# Side-chain changes in a minibinder designed against the Cwf2 RRM domain

The target is the RRM domain of pre-mRNA-splicing factor Cwf2 from Schizosaccharomyces pombe.

Target sequence: YTLYVGGITPTDDIEEIVSRHFAEWGDIERIRVLNSRGIAFITYLNEANAQFAKEAMAHQSLDHDECLNVRWATT

Starting binder sequence: SDEEMEEIKKIINEIIRILGGYPSMAKFLRRILREIKEIVSEDNAKEALKIVKKLQKAAAKFKENGKKDKDILNEIRENIYELYKFVRRAMEKL

In silico complex, binder last:
Amino acid sequence: YTLYVGGITPTDDIEEIVSRHFAEWGDIERIRVLNSRGIAFITYLNEANAQFAKEAMAHQSLDHDECLNVRWATT
Amino acid sequence: SDEEMEEIKKIINEIIRILGGYPSMAKFLRRILREIKEIVSEDNAKEALKIVKKLQKAAAKFKENGKKDKDILNEIRENIYELYKFVRRAMEKL
Repeated sequence: YTLYVGGITPTDDIEEIVSRHFAEWGDIERIRVLNSRGIAFITYLNEANAQFAKEAMAHQSLDHDECLNVRWATT
Repeated sequence: SDEEMEEIKKIINEIIRILGGYPSMAKFLRRILREIKEIVSEDNAKEALKIVKKLQKAAAKFKENGKKDKDILNEIRENIYELYKFVRRAMEKL
């Protein structure tokens, strides 16, 4: 169960920032970061956790003044 | 009622302080609190308070047992999600 996350401030530590915030909602199997685009793909072990994270993180910020775009990733 | 709403606000702010290492949860709880104010009625306030008290108990366990207990953190997340789902359902009825 993978989320697409857009609207991330492209910094050198994107992976650390994204991991720390999204791990609040459950155990993460994998993170893939497209640093220059401010995009991440986050795979949760549990579908219910992924669904909650999608709803909870939509339009929220991380460490900066982000407005996140959170969607289901296509397989 | 206003008293139930004030108690909900007090409890949620206490929980946010306990969850100091979880900024995304804190932001989400603040968003939920704003949304609860929009759906307030006597019945909605009573139901929200029940869930908030369950969340308060889970947060108290978290404070006492430290941040290492994954089962307590899962309980907190489940109660936050229950509160969120209640708020969503109540807003759909407006």

All structures and binding outcomes here are computed predictions, with no experimental measurements behind them.

## 1. Variant P23Q, K70R

The binder changes P23Q and K70R leave predicted binding about the same. On helix 2, Q23 keeps proline's contact with target H21 and adds hydrogen bonds to H21 and E24. On helix 4, R70 turns a marginal contact with target D27 into a salt bridge. The added bonds bring no evident benefit, and the starting design is kept.

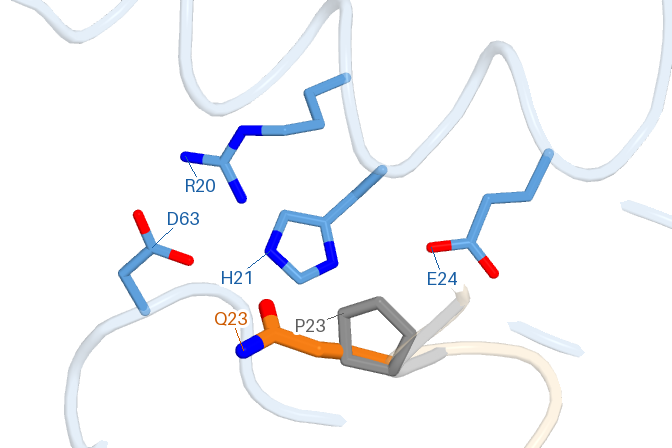
P23Q near target H21 and E24, with the old side chain gray, the new one orange and target residues blue. Here and below, any dashes link polar atoms that lie close in one sampled model; the text goes by what most predictions agree on, which may be fewer bonds.

## 2. Variant S24T, M25I, N74Q, E78Q

With S24T, M25I, N74Q and E78Q, the binder is predicted to bind more tightly. On helix 2, T24 retains serine's contacts and adds a hydrogen bond to target E24 and packing against E24 and W25, plausibly helped by its extra methyl group. I25 reproduces methionine's contacts. On helix 4, Q74 gains a hydrogen bond to target N49, while Q78 finds no lasting partner. No single change can be credited, and all four are carried forward.

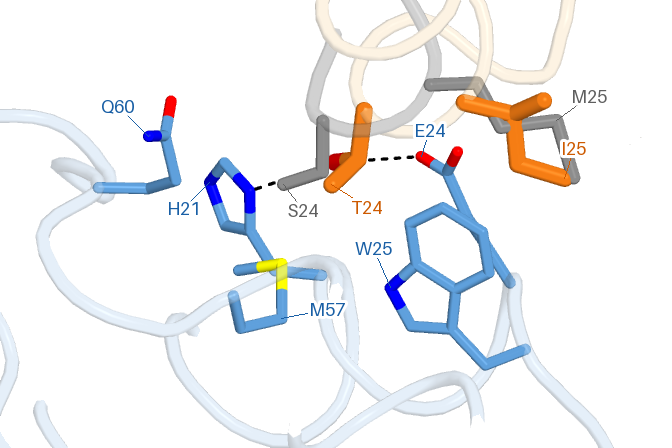
S24T and M25I beside target H21, E24, W25 and M57.

## 3. Variant I25R, Q74M

Computed binding goes down sharply with I25R and Q74M, and both are discarded. The binder can no longer be placed reliably on the target. Arginine may be unsuitable where isoleucine rests against target E24 and W25, and methionine cannot reproduce glutamine's hydrogen bond to target N49.

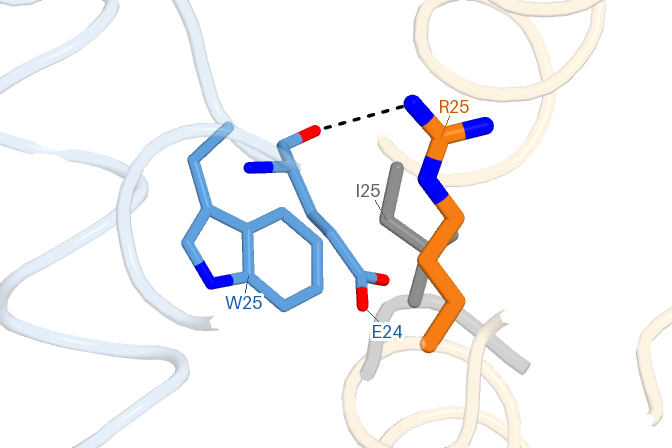
I25R beside target E24 and W25.

## 4. Variant Y22M, R77L, Y81A, Y84R

The combination of Y22M, R77L, Y81A and Y84R is far inferior by the score to the best design so far. Loop residue 22 still touches target E24. On helix 4, L77 loses arginine's hydrogen bonds to the backbone of target E24 and W25, and A81 loses tyrosine's contacts with target E55. These losses may outweigh the new salt bridge from R84 to target E55.

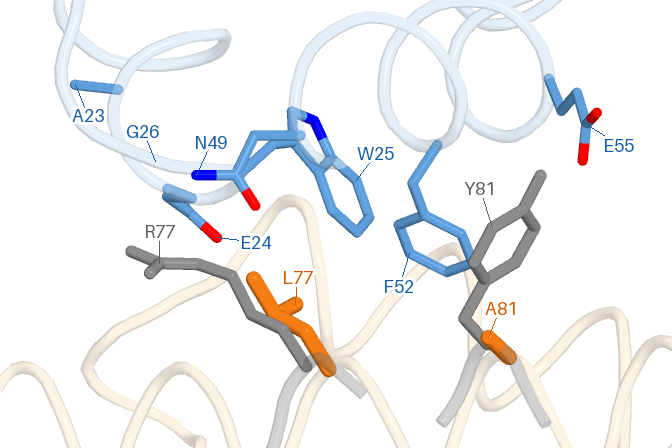
R77L and Y81A near target E24, W25, F52 and E55.

## 5. Variant F28L, I80M

F28L and I80M make little difference to computed binding and are not retained. On helix 2, the smaller L28 stays against target W25 and F52 but no longer reaches A56. On helix 4, M80 meets target F52 as isoleucine does. An aromatic ring at binder position 28 therefore appears dispensable.

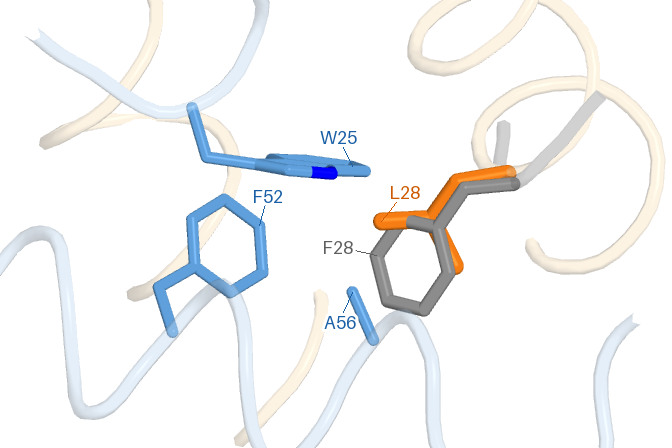
F28L beside target W25, F52 and A56.

## 6. Variant K70Y, R77K

Predicted binding is weaker with K70Y and R77K, so neither is kept. Uncharged Y70 forfeits the salt bridge to target D27. K77 keeps a hydrogen bond to the backbone of target E24 but loses the one to W25, and binder Q74 releases target N49. Any of these polar losses could contribute.

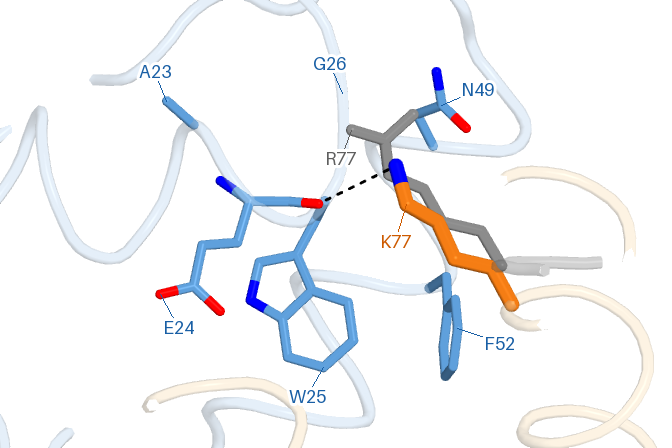
R77K near target E24, W25, N49 and F52.

## 7. Variant E3K, F28T

E3K with F28T is computed to be favorable, and this variant becomes the best design so far. Position 3, on helix 1, has no persistent target contact before or after. T28 touches target W25 but gives up F52 and A56, while binder R31 now hydrogen-bonds to target Q60 and the A56 backbone. Removing the bulky ring may let R31 approach, although an effect of E3K cannot be excluded.

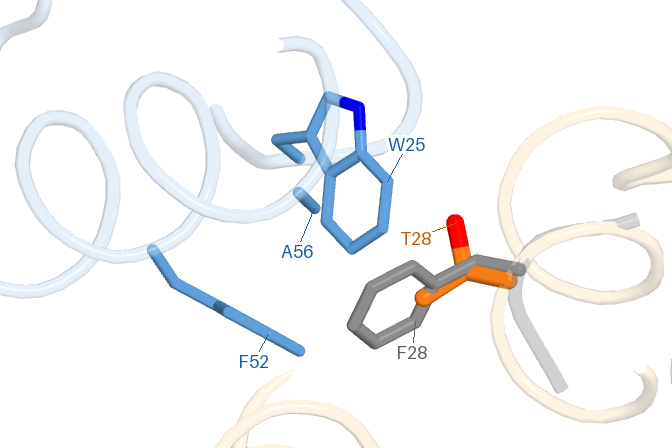
F28T beside target W25, F52 and A56.

## 8. Variant T24A

The T24A variant is predicted to bind more weakly, so threonine stays. Alanine preserves only the backbone hydrogen bond to target E24, losing the side-chain bonds to H21 and E24 and the packing against E24, W25 and M57. Binder R31 also parts from target Q60. This isolated change suggests that the site rewards a small side chain offering both a hydroxyl and some nonpolar surface.

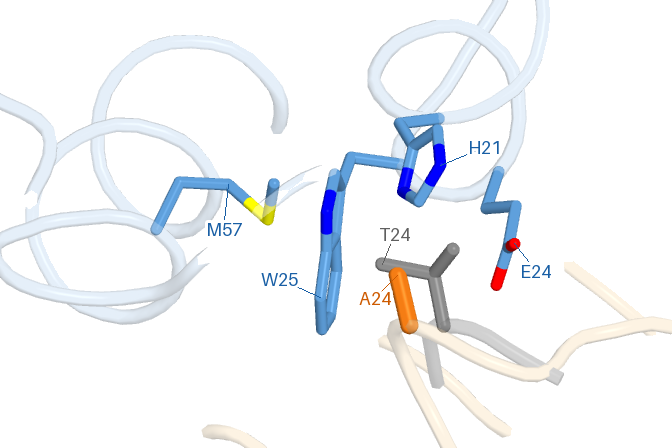
T24A among target H21, E24, W25 and M57.

## 9. Variant R77K

With R77K alone, computed binding goes down, and arginine is retained. Lysine still bonds to the backbone of target E24 and W25 and lies against W25, so the contacts do not explain the decline. Arginine's flat guanidinium group may offer better hydrogen-bond geometry than lysine's amine.

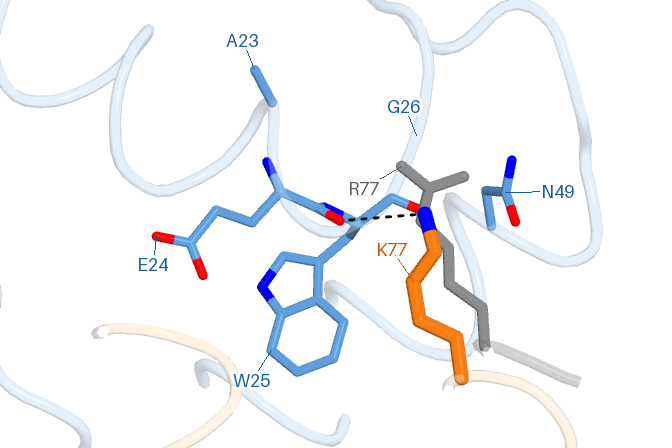
R77K beside target E24, W25 and G26.

## 10. Variant P23V, I25V, K27S, R31L

P23V, I25V, K27S and R31L, all on helix 2, make predicted binding much weaker and are dropped. V23 gains a backbone hydrogen bond to target E24, and V25 keeps isoleucine's partners. However, S27 loses the bond to target S61, and L31 loses contact with target A56 and Q60. Long polar side chains seem better able to reach this target loop.

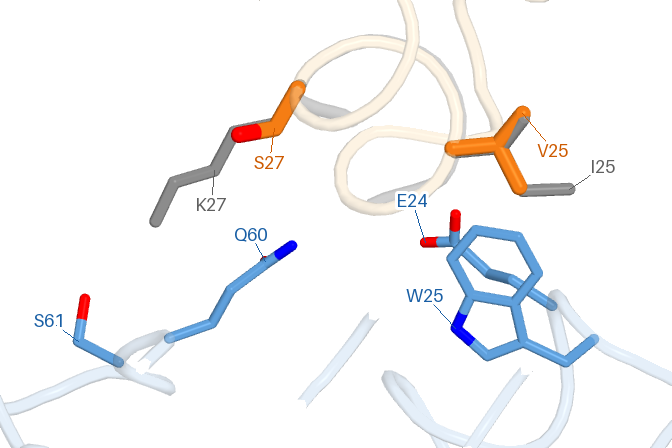
I25V and K27S near target E24, W25, Q60 and S61.

## 11. Variant P23F, I25F, I80V, Y81V

The set P23F, I25F, I80V and Y81V is computed to be strongly unfavorable and is not adopted. Both phenylalanines make backbone hydrogen bonds to target E24. V80 falls short of target F52, V81 loses target E55, and binder R31 loses its hydrogen bonds to target A56 and Q60. Enlarging helix 2 residues while shrinking those on helix 4 may spoil the fit.

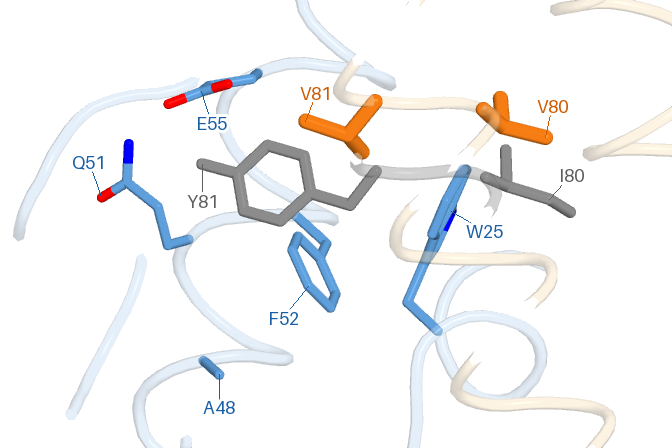
Y81V and I80V near target W25, F52 and E55.

## 12. Variant Y22F, Y81F

Y22F and Y81F give a variant that is inferior by the score, and both tyrosines stay. Each change removes only a hydroxyl. F22 still meets target E24, whereas F81 lies against target Q51 and F52 and loses its contacts with E55. Binder R31 also loses its bond to target Q60. The hydroxyl at 81 may matter, but it is not tested separately.

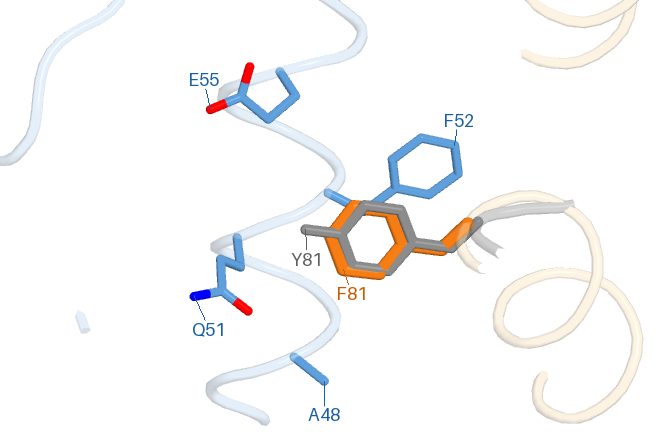
Y81F beside target Q51, F52 and E55.

## 13. Variant Y84K

Computed binding goes up greatly with Y84K, which joins the best design so far. Tyrosine touches target F52 and E55, while lysine touches only E55. Binder T24 and K27 gain contacts with target Q60, although other contacts disappear, including the hydrogen bond from binder Y81 to target E55. The local contacts do not explain so large a gain; removing the ring may let helix 2 settle closer to the target loop.

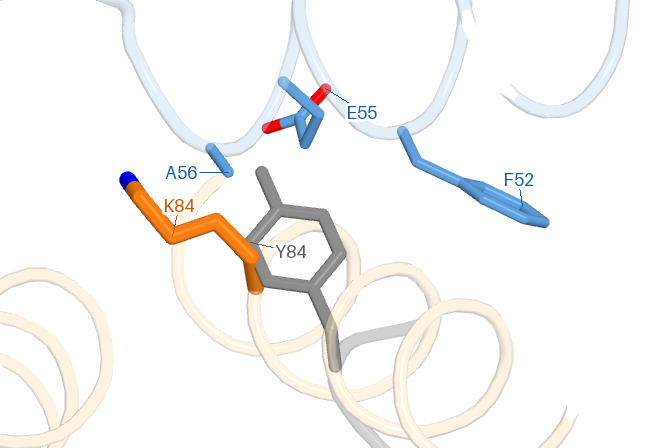
Y84K near target F52, E55 and A56.

## 14. Variant I25K, R31L, Y81L, K85P

With I25K, R31L, Y81L and K85P, the binder is predicted to bind far more weakly, and the changes are rejected. No dependable bound arrangement emerges, so the causes are conjectural. K25 brings charge toward target W25, L31 cannot make arginine's hydrogen bonds, L81 removes a ring beside target F52, and P85 may distort helix 4 near target E55.

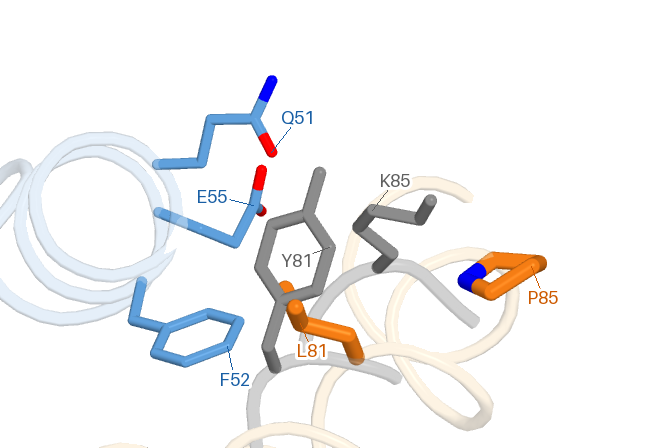
Y81L and K85P laid onto the earlier design's pose, near target Q51, F52 and E55.

## 15. Variant K27R

K27R is computed to be unfavorable, so lysine remains. Arginine keeps the charge and a hydrogen bond to target S61, but loses the bonds to the S61 and L62 backbone and the contact with Q60. Binder T24 and R31 also lose bonds to this loop. Lysine's compact tip apparently fits here better than a broad guanidinium.

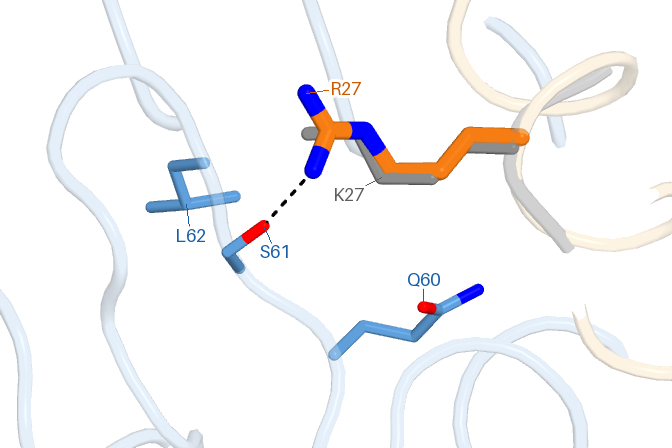
K27R beside target Q60, S61 and L62.

## 16. Variant P23D, R88L

Predicted binding is weaker after P23D and R88L, and neither is carried forward. On helix 4, L88 gives up the salt bridge to target E55. D23 gains a backbone hydrogen bond to target E24 but brings like charges close together. Both lost attraction and added repulsion are plausible causes.

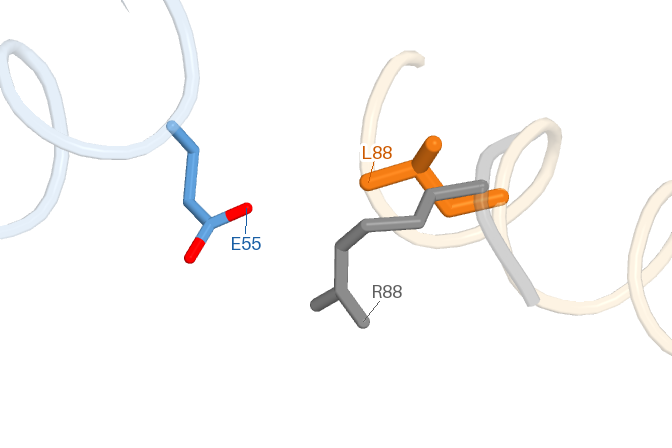
R88L beside target E55.

## 17. Variant P23K, K27W, R77H, I80D

P23K, K27W, R77H and I80D together are far inferior by the score and are set aside. The modelled complex is too uncertain to assign contacts. The changes remove the K27 and R77 side chains that bond to the target backbone, and D80 puts a charge, probably costly to bury, where isoleucine meets target W25.

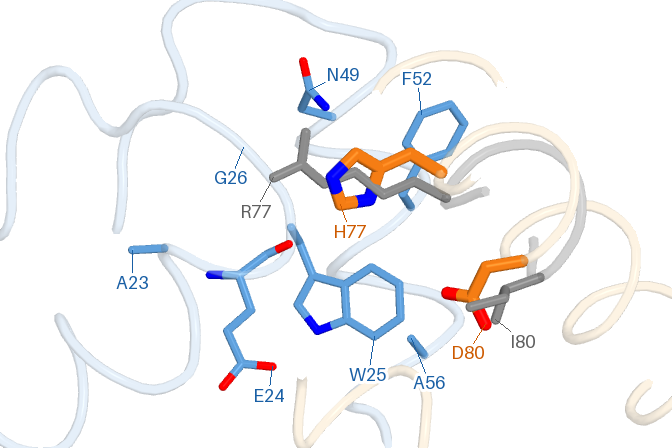
R77H and I80D laid onto the earlier design's pose, near target E24, W25 and F52.

## 18. Variant Y22N, T24I, I25K, Y81L

Under Y22N, T24I, I25K and Y81L, computed binding goes down steeply, and the best design so far stands. The binder's placement is again unresolved. I24 lacks the hydroxyl that bonds to target H21 and E24, K25 introduces charge beside target W25, and two contacting tyrosine rings are gone. Their separate effects are unknown.

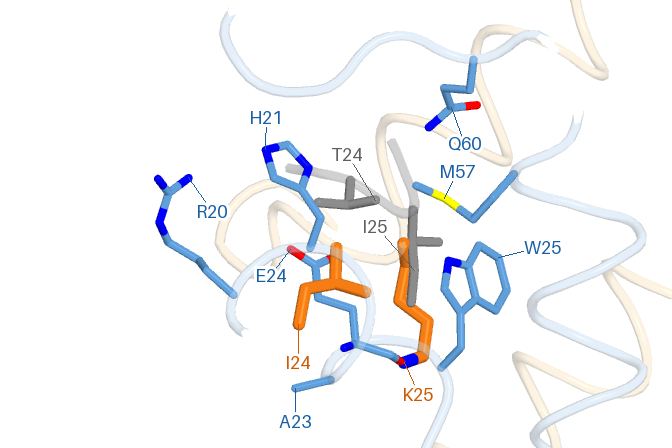
T24I and I25K laid onto the earlier design's pose, near target H21, E24, W25 and M57.

## 19. Variant R31N, M91I

Predicted binding is essentially unchanged by R31N and M91I, which are not adopted. N31 keeps a hydrogen bond to target Q60 but loses those to the A56 and A58 backbone, while binder K84 gains contact with target A56. Position 91, on helix 4, engages the target in neither form. A shorter polar residue may thus suffice at 31.

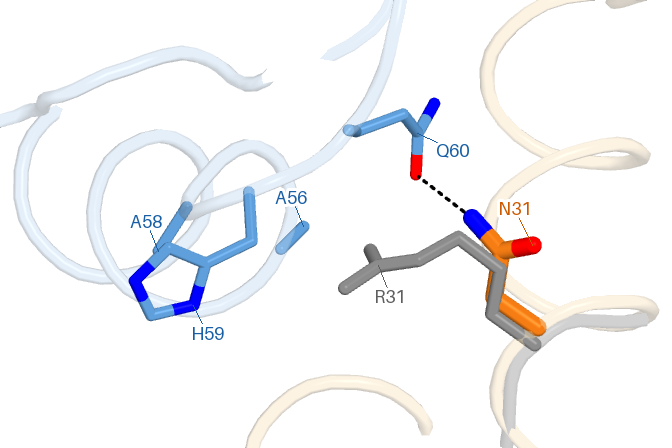
R31N near target A56, A58 and Q60.

## The final design and what the predictions favor

The best design overall is variant 13, carrying E3K, S24T, M25I, F28T, N74Q, E78Q and Y84K. It is predicted to bind far more tightly than the starting design, with a confidently modelled interface.

Final binder sequence: SDKEMEEIKKIINEIIRILGGYPTIAKTLRRILREIKEIVSEDNAKEALKIVKKLQKAAAKFKENGKKDKDILQEIRQNIYELKKFVRRAMEKL

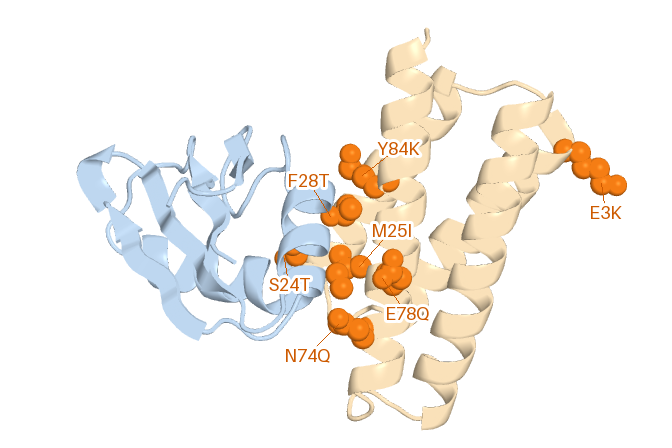
The final complex, with the target pale blue, the binder pale orange and side chains that differ from the start as orange spheres.

On binder helix 2, the predictions favor threonine at 24, bonding to target H21 and E24, and a nonpolar residue at 25 against target W25. The target loop around Q60 and S61 is best met by lysine at 27, a small residue such as threonine at 28, and a hydrogen-bonding side chain at 31.

On helix 4, they favor arginine at 77 against the backbone of target E24 and W25, a nonpolar residue at 80, tyrosine at 81 against target F52, and lysine over tyrosine at 84. Binder K70 and R88 supply salt bridges to target D27 and E55. Single changes support the preferences at 24, 27, 77 and 84, while the others rest on combined changes.

The predictions argue against exchanging lysine and arginine at 27 or 77 and against removing the hydroxyl at 24. More tentatively, they disfavor charge at 25 or 80, leucine at 31, smaller residues at 81 and proline within helix 4.